# Mutating a nanobody against a histidine kinase

The starting design is a 115-residue nanobody (VHH) that sits across strands, a helix and nearby loops of its target, a HAMP domain-containing histidine kinase from a Chitinophagaceae bacterium. All structures and outcomes here are computed predictions, and none has been tested by experiment.

Target sequence: MKNMIAEQQTTSRLFQLVEQLVRSSQPSLTKSHSCVVNDIPEDLLVHTDQEMLSTVISGMLGIAITNAKDSCIRISATMNSNMVNLDLRDYNRFNSYSSASGLRHMQTLVSRIGGTLALVSRRQGEKTIALSFPCRQDAA

Starting nanobody: EVQLVESGGGLVQTGDSLRLSCAASGSDGPIDASAWFRQAPGKQRELVARVLQSGETNYADFAKVRFTISRDTAKQTVYLQMSSLRPEDTAVYYCAVIIDIILYWGQGTQVTVSS

Predicted structure:
Amino acid sequence: MKNMIAEQQTTSRLFQLVEQLVRSSQPSLTKSHSCVVNDIPEDLLVHTDQEMLSTVISGMLGIAITNAKDSCIRISATMNSNMVNLDLRDYNRFNSYSSASGLRHMQTLVSRIGGTLALVSRRQGEKTIALSFPCRQDAA
Amino acid sequence: EVQLVESGGGLVQTGDSLRLSCAASGSDGPIDASAWFRQAPGKQRELVARVLQSGETNYADFAKVRFTISRDTAKQTVYLQMSSLRPEDTAVYYCAVIIDIILYWGQGTQVTVSS
């Protein structure tokens, strides 16, 4: 194997990764009468273990959708100081995170990508699942 | 109720060192992650450094050489050792911790570095 050491991480567009995961979640979104709006910049590049990141984001989506009812879940991301900050926001203040134990179980997985996971209550009852993880910035 | 108490800030001269402390109280759970942020007047809050429960650390580029984050898990305290301080390090420094997946913030401690 001539290229075996250089190949665990790739550069990808975070927007496209999330779009694929949202499509996979459509049956659950329909059942909860909810939708996802993907506000991630289309040109935001991440260099990381894509399989691990997909597993983390899929888990975050699953928890958000399971706790959603009649809501619009908005996903956004920024990059600062080689850290990606990805937020899932649910603007329906009547939703609760009764299954927050799922987020606690994900902390171990998130820490393996060097990340943190938190549930944040914002103004007007808005709930946010916040992921932060290190990522090298690549030139486009 | 979780409370974060920051200390160690103050007025110092260029080239000086300071050690910031942030003690968490009112929680029985372990700290999943700790971080220091800073915000200069008129600027956005920015990450300085963080440490995970595993001990893994991450630093902003401006902090990598001059600042060290550490923790004392027995005291539920996180520290920021700042060396070779410069006037551009002047800011309010905020402690942030994640306990039981909830993010908590301190009230901030002022660091002022004079020429």

Residues are numbered sequentially along each chain, without an antibody numbering scheme.

The binder's CDR3 loop supplies much of the interface. Its I98, I102 and L103 lie along a target strand, touching T116, A118, L119 and V120 between them. Binder I101 rests against A100, L103, R104 and Q107 of the target helix and makes a backbone hydrogen bond with target L119. Next to it, binder D100 forms a salt bridge with target R104.

In CDR2, R50 lies against target M83 and hydrogen bonds to the backbone of target G114, which binder L52 also touches. In CDR1, A33 meets target T116.

## Candidate 1: D32I

D32I is predicted to stabilize the complex. This CDR1 position only grazes target Q107, whether it holds aspartate or isoleucine, so its own contacts do not explain the gain. Elsewhere, binder L103 gains a backbone hydrogen bond with target L119, which suggests that CDR3 settles better against the strand. The mutation is carried forward.

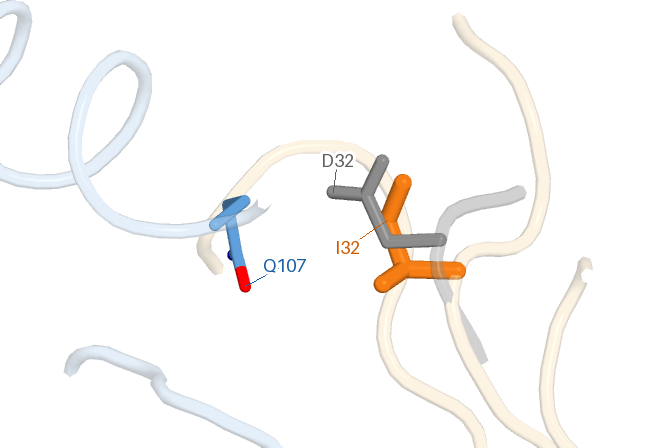
D32I near target Q107, with the old side chain in gray, the new one in orange and the target in blue. Here and below, any dashes link polar atoms that lie close in one sampled model; the text follows the consensus of the predictions, so the two can differ.

## Candidate 2: I101N

With I101N, the prediction is a much less stable complex. In the best design so far, this CDR3 isoleucine nestles among target A100, L103, R104 and L119. With asparagine, the binder has no reliable placement. A polar amide is probably a poor match for this largely nonpolar patch, and I101 stays.

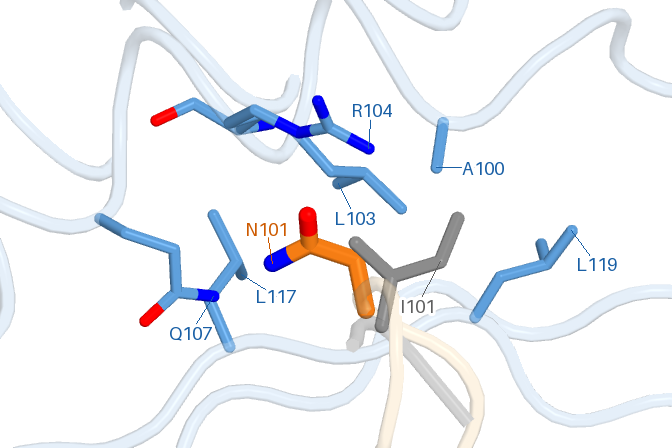
I101N among target A100, L103, R104, Q107, L117 and L119.

## Candidate 3: R50K

R50K, in CDR2, is predicted to destabilize the complex severely. Arginine leans on target M83 and bonds to the G114 backbone, whereas the lysine variant cannot be positioned with confidence. Lysine keeps the positive charge, so arginine's reach and flat, hydrogen-bonding tip may matter more than charge alone.

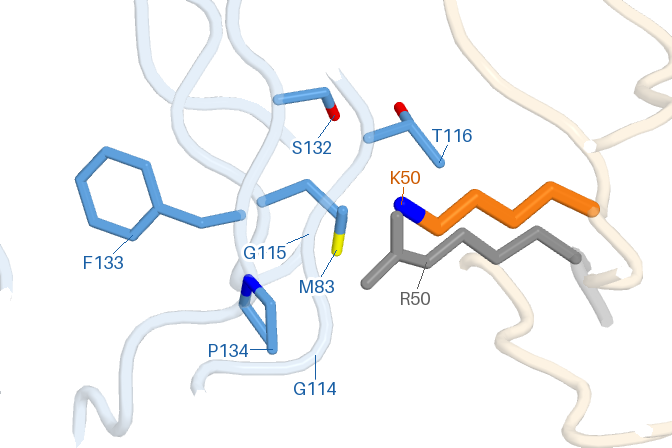
R50K with nearby target residues, including M83, G114 and T116.

## Candidate 4: E56S

Predicted stability is essentially unchanged by E56S. The CDR2 glutamate only brushes target G114, and the shorter serine makes no lasting contact. There seems to be little to lose at this edge of the interface, and the best design so far keeps E56.

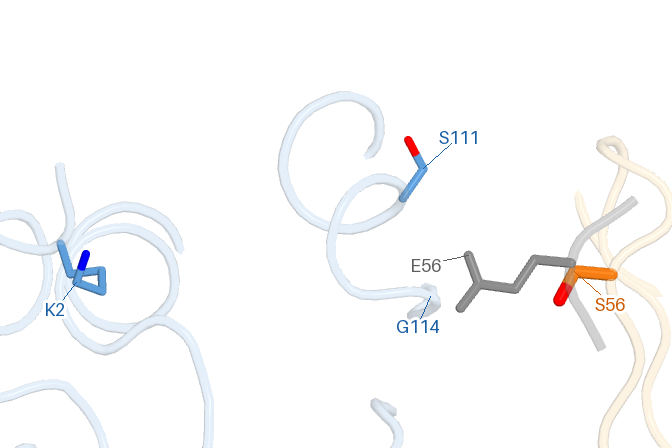
E56S beside target K2, S111 and G114.

## Candidate 5: D100Y

The CDR3 mutation D100Y is predicted to destabilize the complex. Tyrosine still lies against target R104 and keeps the hydrogen bond from its own backbone to target Q107. Being neutral, however, it cannot form the salt bridge with R104. That loss is the likely cost, and the aspartate is retained.

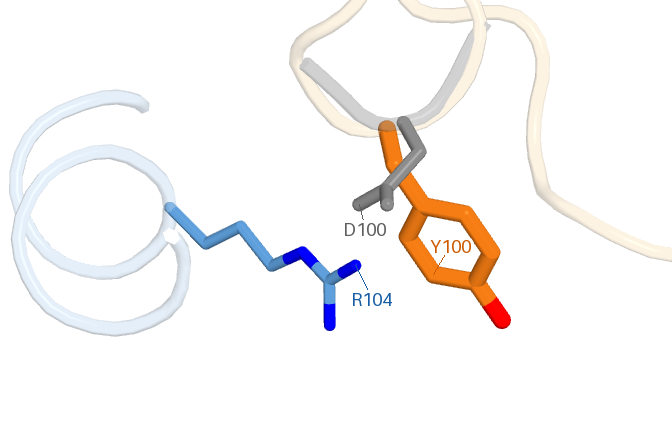
D100Y next to target R104.

## Candidate 6: R50I

A large drop in predicted stability follows R50I. Arginine's contacts with target M83 and G114 disappear, and isoleucine only skims target T116. Binder N58 also loses its contact with M83. The short, branched side chain apparently cannot span the gap, and it has no group to donate a hydrogen bond. The mutation is dropped.

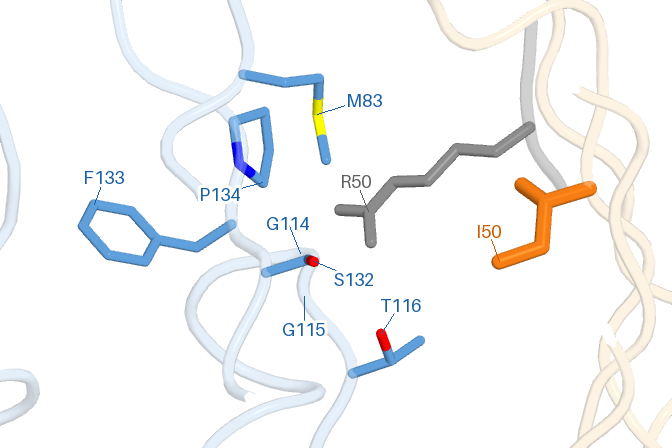
R50I with target M83, G114, T116 and their neighbors.

## Candidate 7: R50T

R50T is predicted to leave the complex far less stable. No dependable arrangement emerges, so there are no new contacts to interpret. Threonine can donate a hydrogen bond, but its hydroxyl probably sits too close to the binder's backbone to reach target G114 as arginine does. R50 stays.

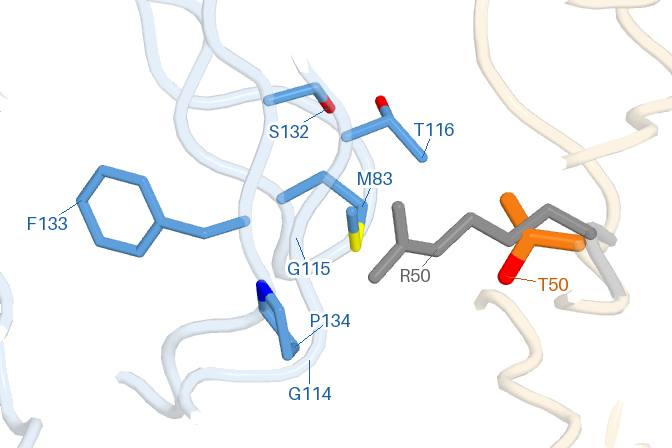
R50T laid onto the earlier design's pose, near target M83, G114 and T116.

## Candidate 8: R50Y

Tyrosine at the same position, R50Y, is predicted to destabilize the complex sharply. It offers both bulk and a hydrogen bond donor, yet the binder's placement becomes uncertain. A rigid ring may be unable to follow arginine's path along target M83 to the G114 backbone. The best design so far is unchanged.

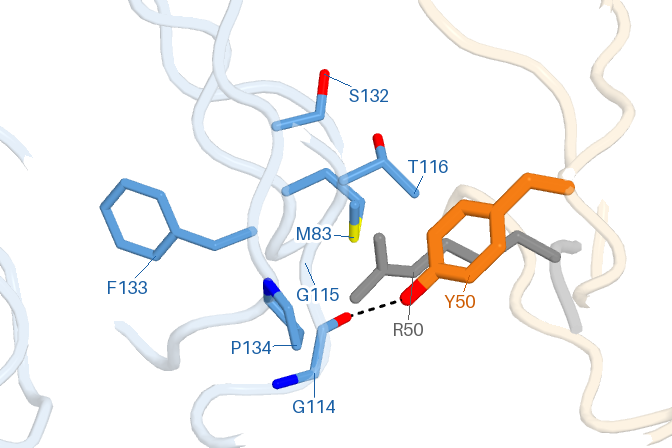
R50Y and the target residues around it, including M83, G114 and P134.

## Candidate 9: I101R

For I101R, the predicted destabilization is large. Isoleucine's fit between the target helix and L119 gives way to a model with no trustworthy binding position. Arginine would bring a long, charged side chain into a nonpolar patch beside the positive target R104, and either size or charge could be responsible. I101 is kept.

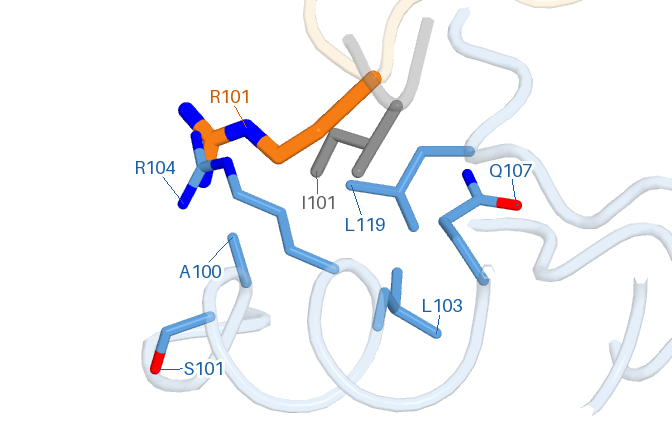
I101R laid onto the earlier design's pose, among target A100, L103, R104, Q107 and L119.

## Candidate 10: Y59K

Y59K is predicted to leave the complex about as stable as before. This CDR2 tyrosine has only a glancing contact with target S81, and lysine finds no consistent partner. Such a different side chain having so little effect suggests a peripheral position. The mutation is not carried forward.

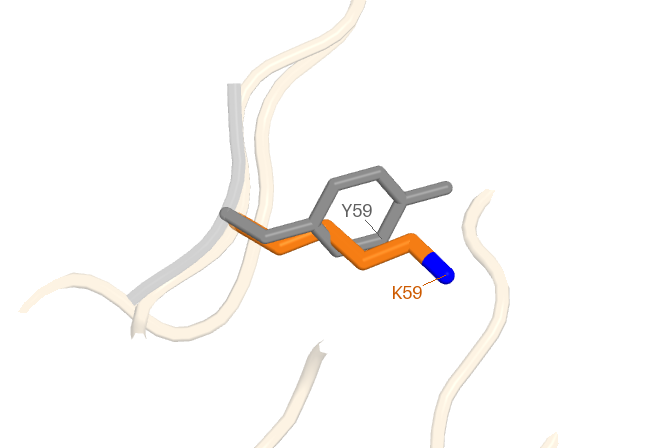
Y59K, with no target residue close enough to be drawn.

## Candidate 11: L103W

L103W, in the binder's CDR3, is predicted to stabilize the complex. Tryptophan keeps leucine's contact with target V120 and the backbone hydrogen bond with L119, and it also reaches target A118. Its broad ring plausibly covers more of the strand's nonpolar face, where the small alanine leaves room.

Elsewhere, the backbone of binder framework residue D61 gains a hydrogen bond to target S81, while binder I101 loses its contact with target R104. The best design so far now carries D32I+L103W.

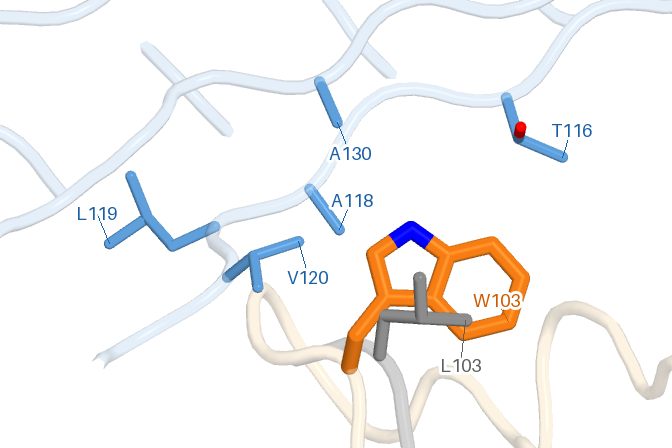
Binder L103W beside target T116, A118, L119, V120 and A130.

## Candidate 12: A33Y

A33Y is predicted to destabilize the complex greatly. In the best design so far, this CDR1 alanine only just reaches target T116, and tyrosine makes fuller contact there. However, binder R50 and N58 both come off target M83, and binder L52 comes off target G114. The large ring may prop CDR2 away from the target. Alanine remains.

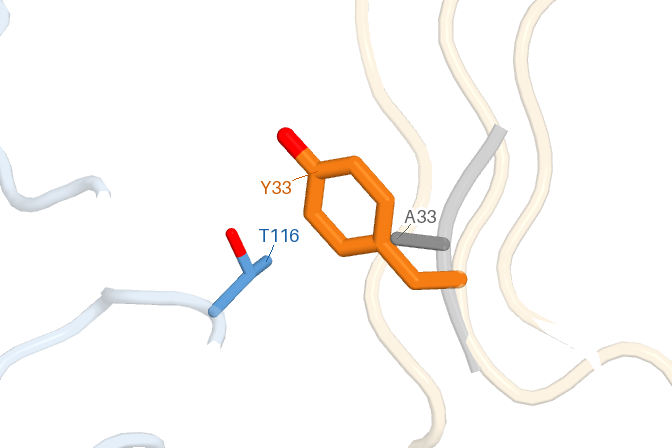
A33Y next to target T116.

## Candidate 13: I101L

The complex is predicted to be much less stable with I101L. Leucine keeps the contact with target L103 and the backbone bond with L119. It leaves target A100 and instead presses against R104, Q107, L117 and L119.

Its CDR3 neighbors lose ground: I98 separates from target A118, I102 separates from target L119, and D100 loses its hydrogen bond to target Q107. Leucine and isoleucine are the same size, so the different branching probably shifts the loop. The design keeps I101.

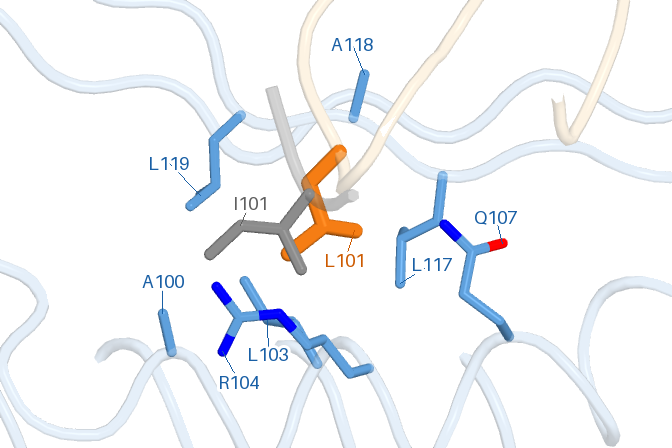
I101L among target A100, L103, R104, Q107, L117, A118 and L119.

## Candidate 14: D100K

Reversing the charge with D100K is predicted to destabilize the complex strongly. Aspartate pairs with target R104 and bonds through its backbone to Q107, while the lysine variant has no convincing placement. Repulsion between lysine and R104 is a plausible cause, and the mutation is discarded.

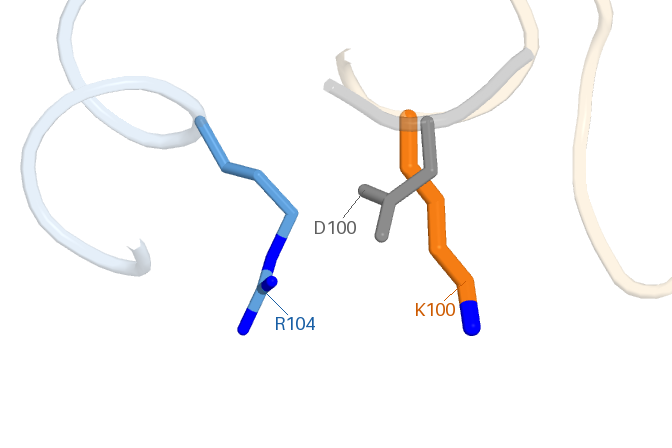
D100K next to target R104.

## Candidate 15: D100E

D100E brings a steep fall in predicted stability. Glutamate keeps the negative charge that pairs with target R104, yet the binder can no longer be placed reliably. Its extra methylene may upset the geometry of the salt bridge or the loop. Charge cannot be the whole story, since neutral tyrosine cost less, although in an earlier design. D100 stays.

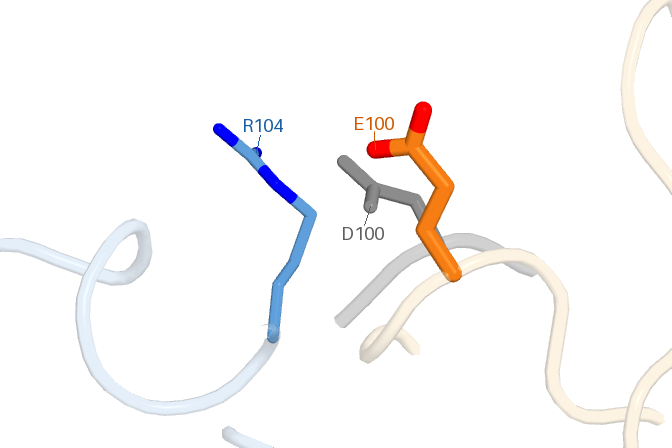
D100E beside target R104.

## Candidate 16: R50F

R50F is predicted to destabilize the complex by a wide margin, and it leaves the binding position unresolved. Phenylalanine could in principle lie against target M83, but its ring cannot replace arginine's hydrogen bond to G114. As with the other replacements here, the likely problem is losing arginine's combination of reach, shape and bonding. R50 is retained.

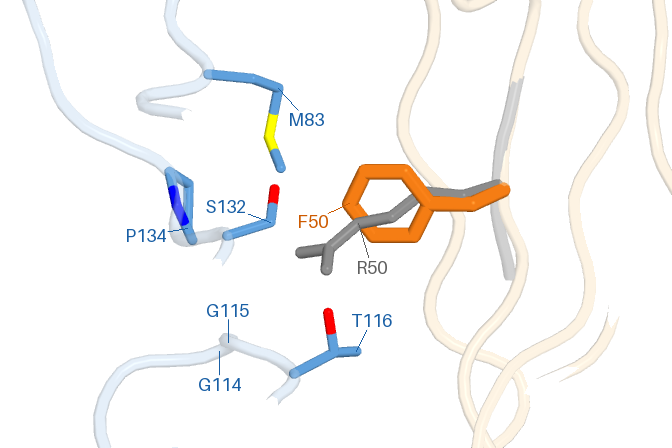
R50F laid onto the earlier design's pose, near target M83, G114 and T116.

## The final design

The best design overall is candidate 11, D32I+L103W. Its complex is predicted to be far more stable than that of the starting design, and its interface is modeled with confidence.

Final nanobody: EVQLVESGGGLVQTGDSLRLSCAASGSDGPIIASAWFRQAPGKQRELVARVLQSGETNYADFAKVRFTISRDTAKQTVYLQMSSLRPEDTAVYYCAVIIDIIWYWGQGTQVTVSS

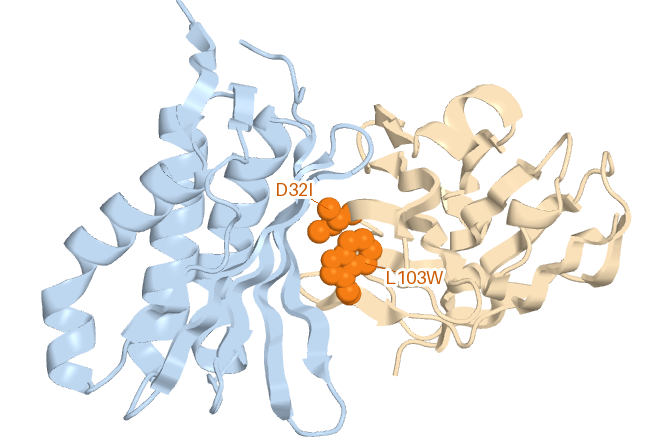
The whole final complex, with the target in pale blue, the binder in pale orange and the mutated side chains I32 and W103 as orange spheres.

## What this target wants from a binder

The predictions favor a hydrophobic CDR3 lying along the target strand from T116 to V120, with backbone hydrogen bonds from binder positions 101 and 103 to target L119. Binder I98 and I102 contribute packing, though neither was varied. At binder position 103, broad tryptophan does better than leucine. Position 101, facing the target helix, favors isoleucine over polar or charged residues and even over leucine. In CDR1, isoleucine is preferred to aspartate at position 32, perhaps indirectly.

The modeled polar contacts are just as selective. Binder position 50 favors arginine, reaching target M83 and the G114 backbone alongside binder L52 and N58. Position 100 favors aspartate, opposite target R104. At both, a substitute with the same charge fares poorly.

The predictions argue against replacing binder R50, D100 or I101, and against a bulky ring at position 33, where a local gain in contact comes with losses across CDR2. Binder positions 56 and 59 appear more forgiving, although the mutations tried there bring no predicted benefit.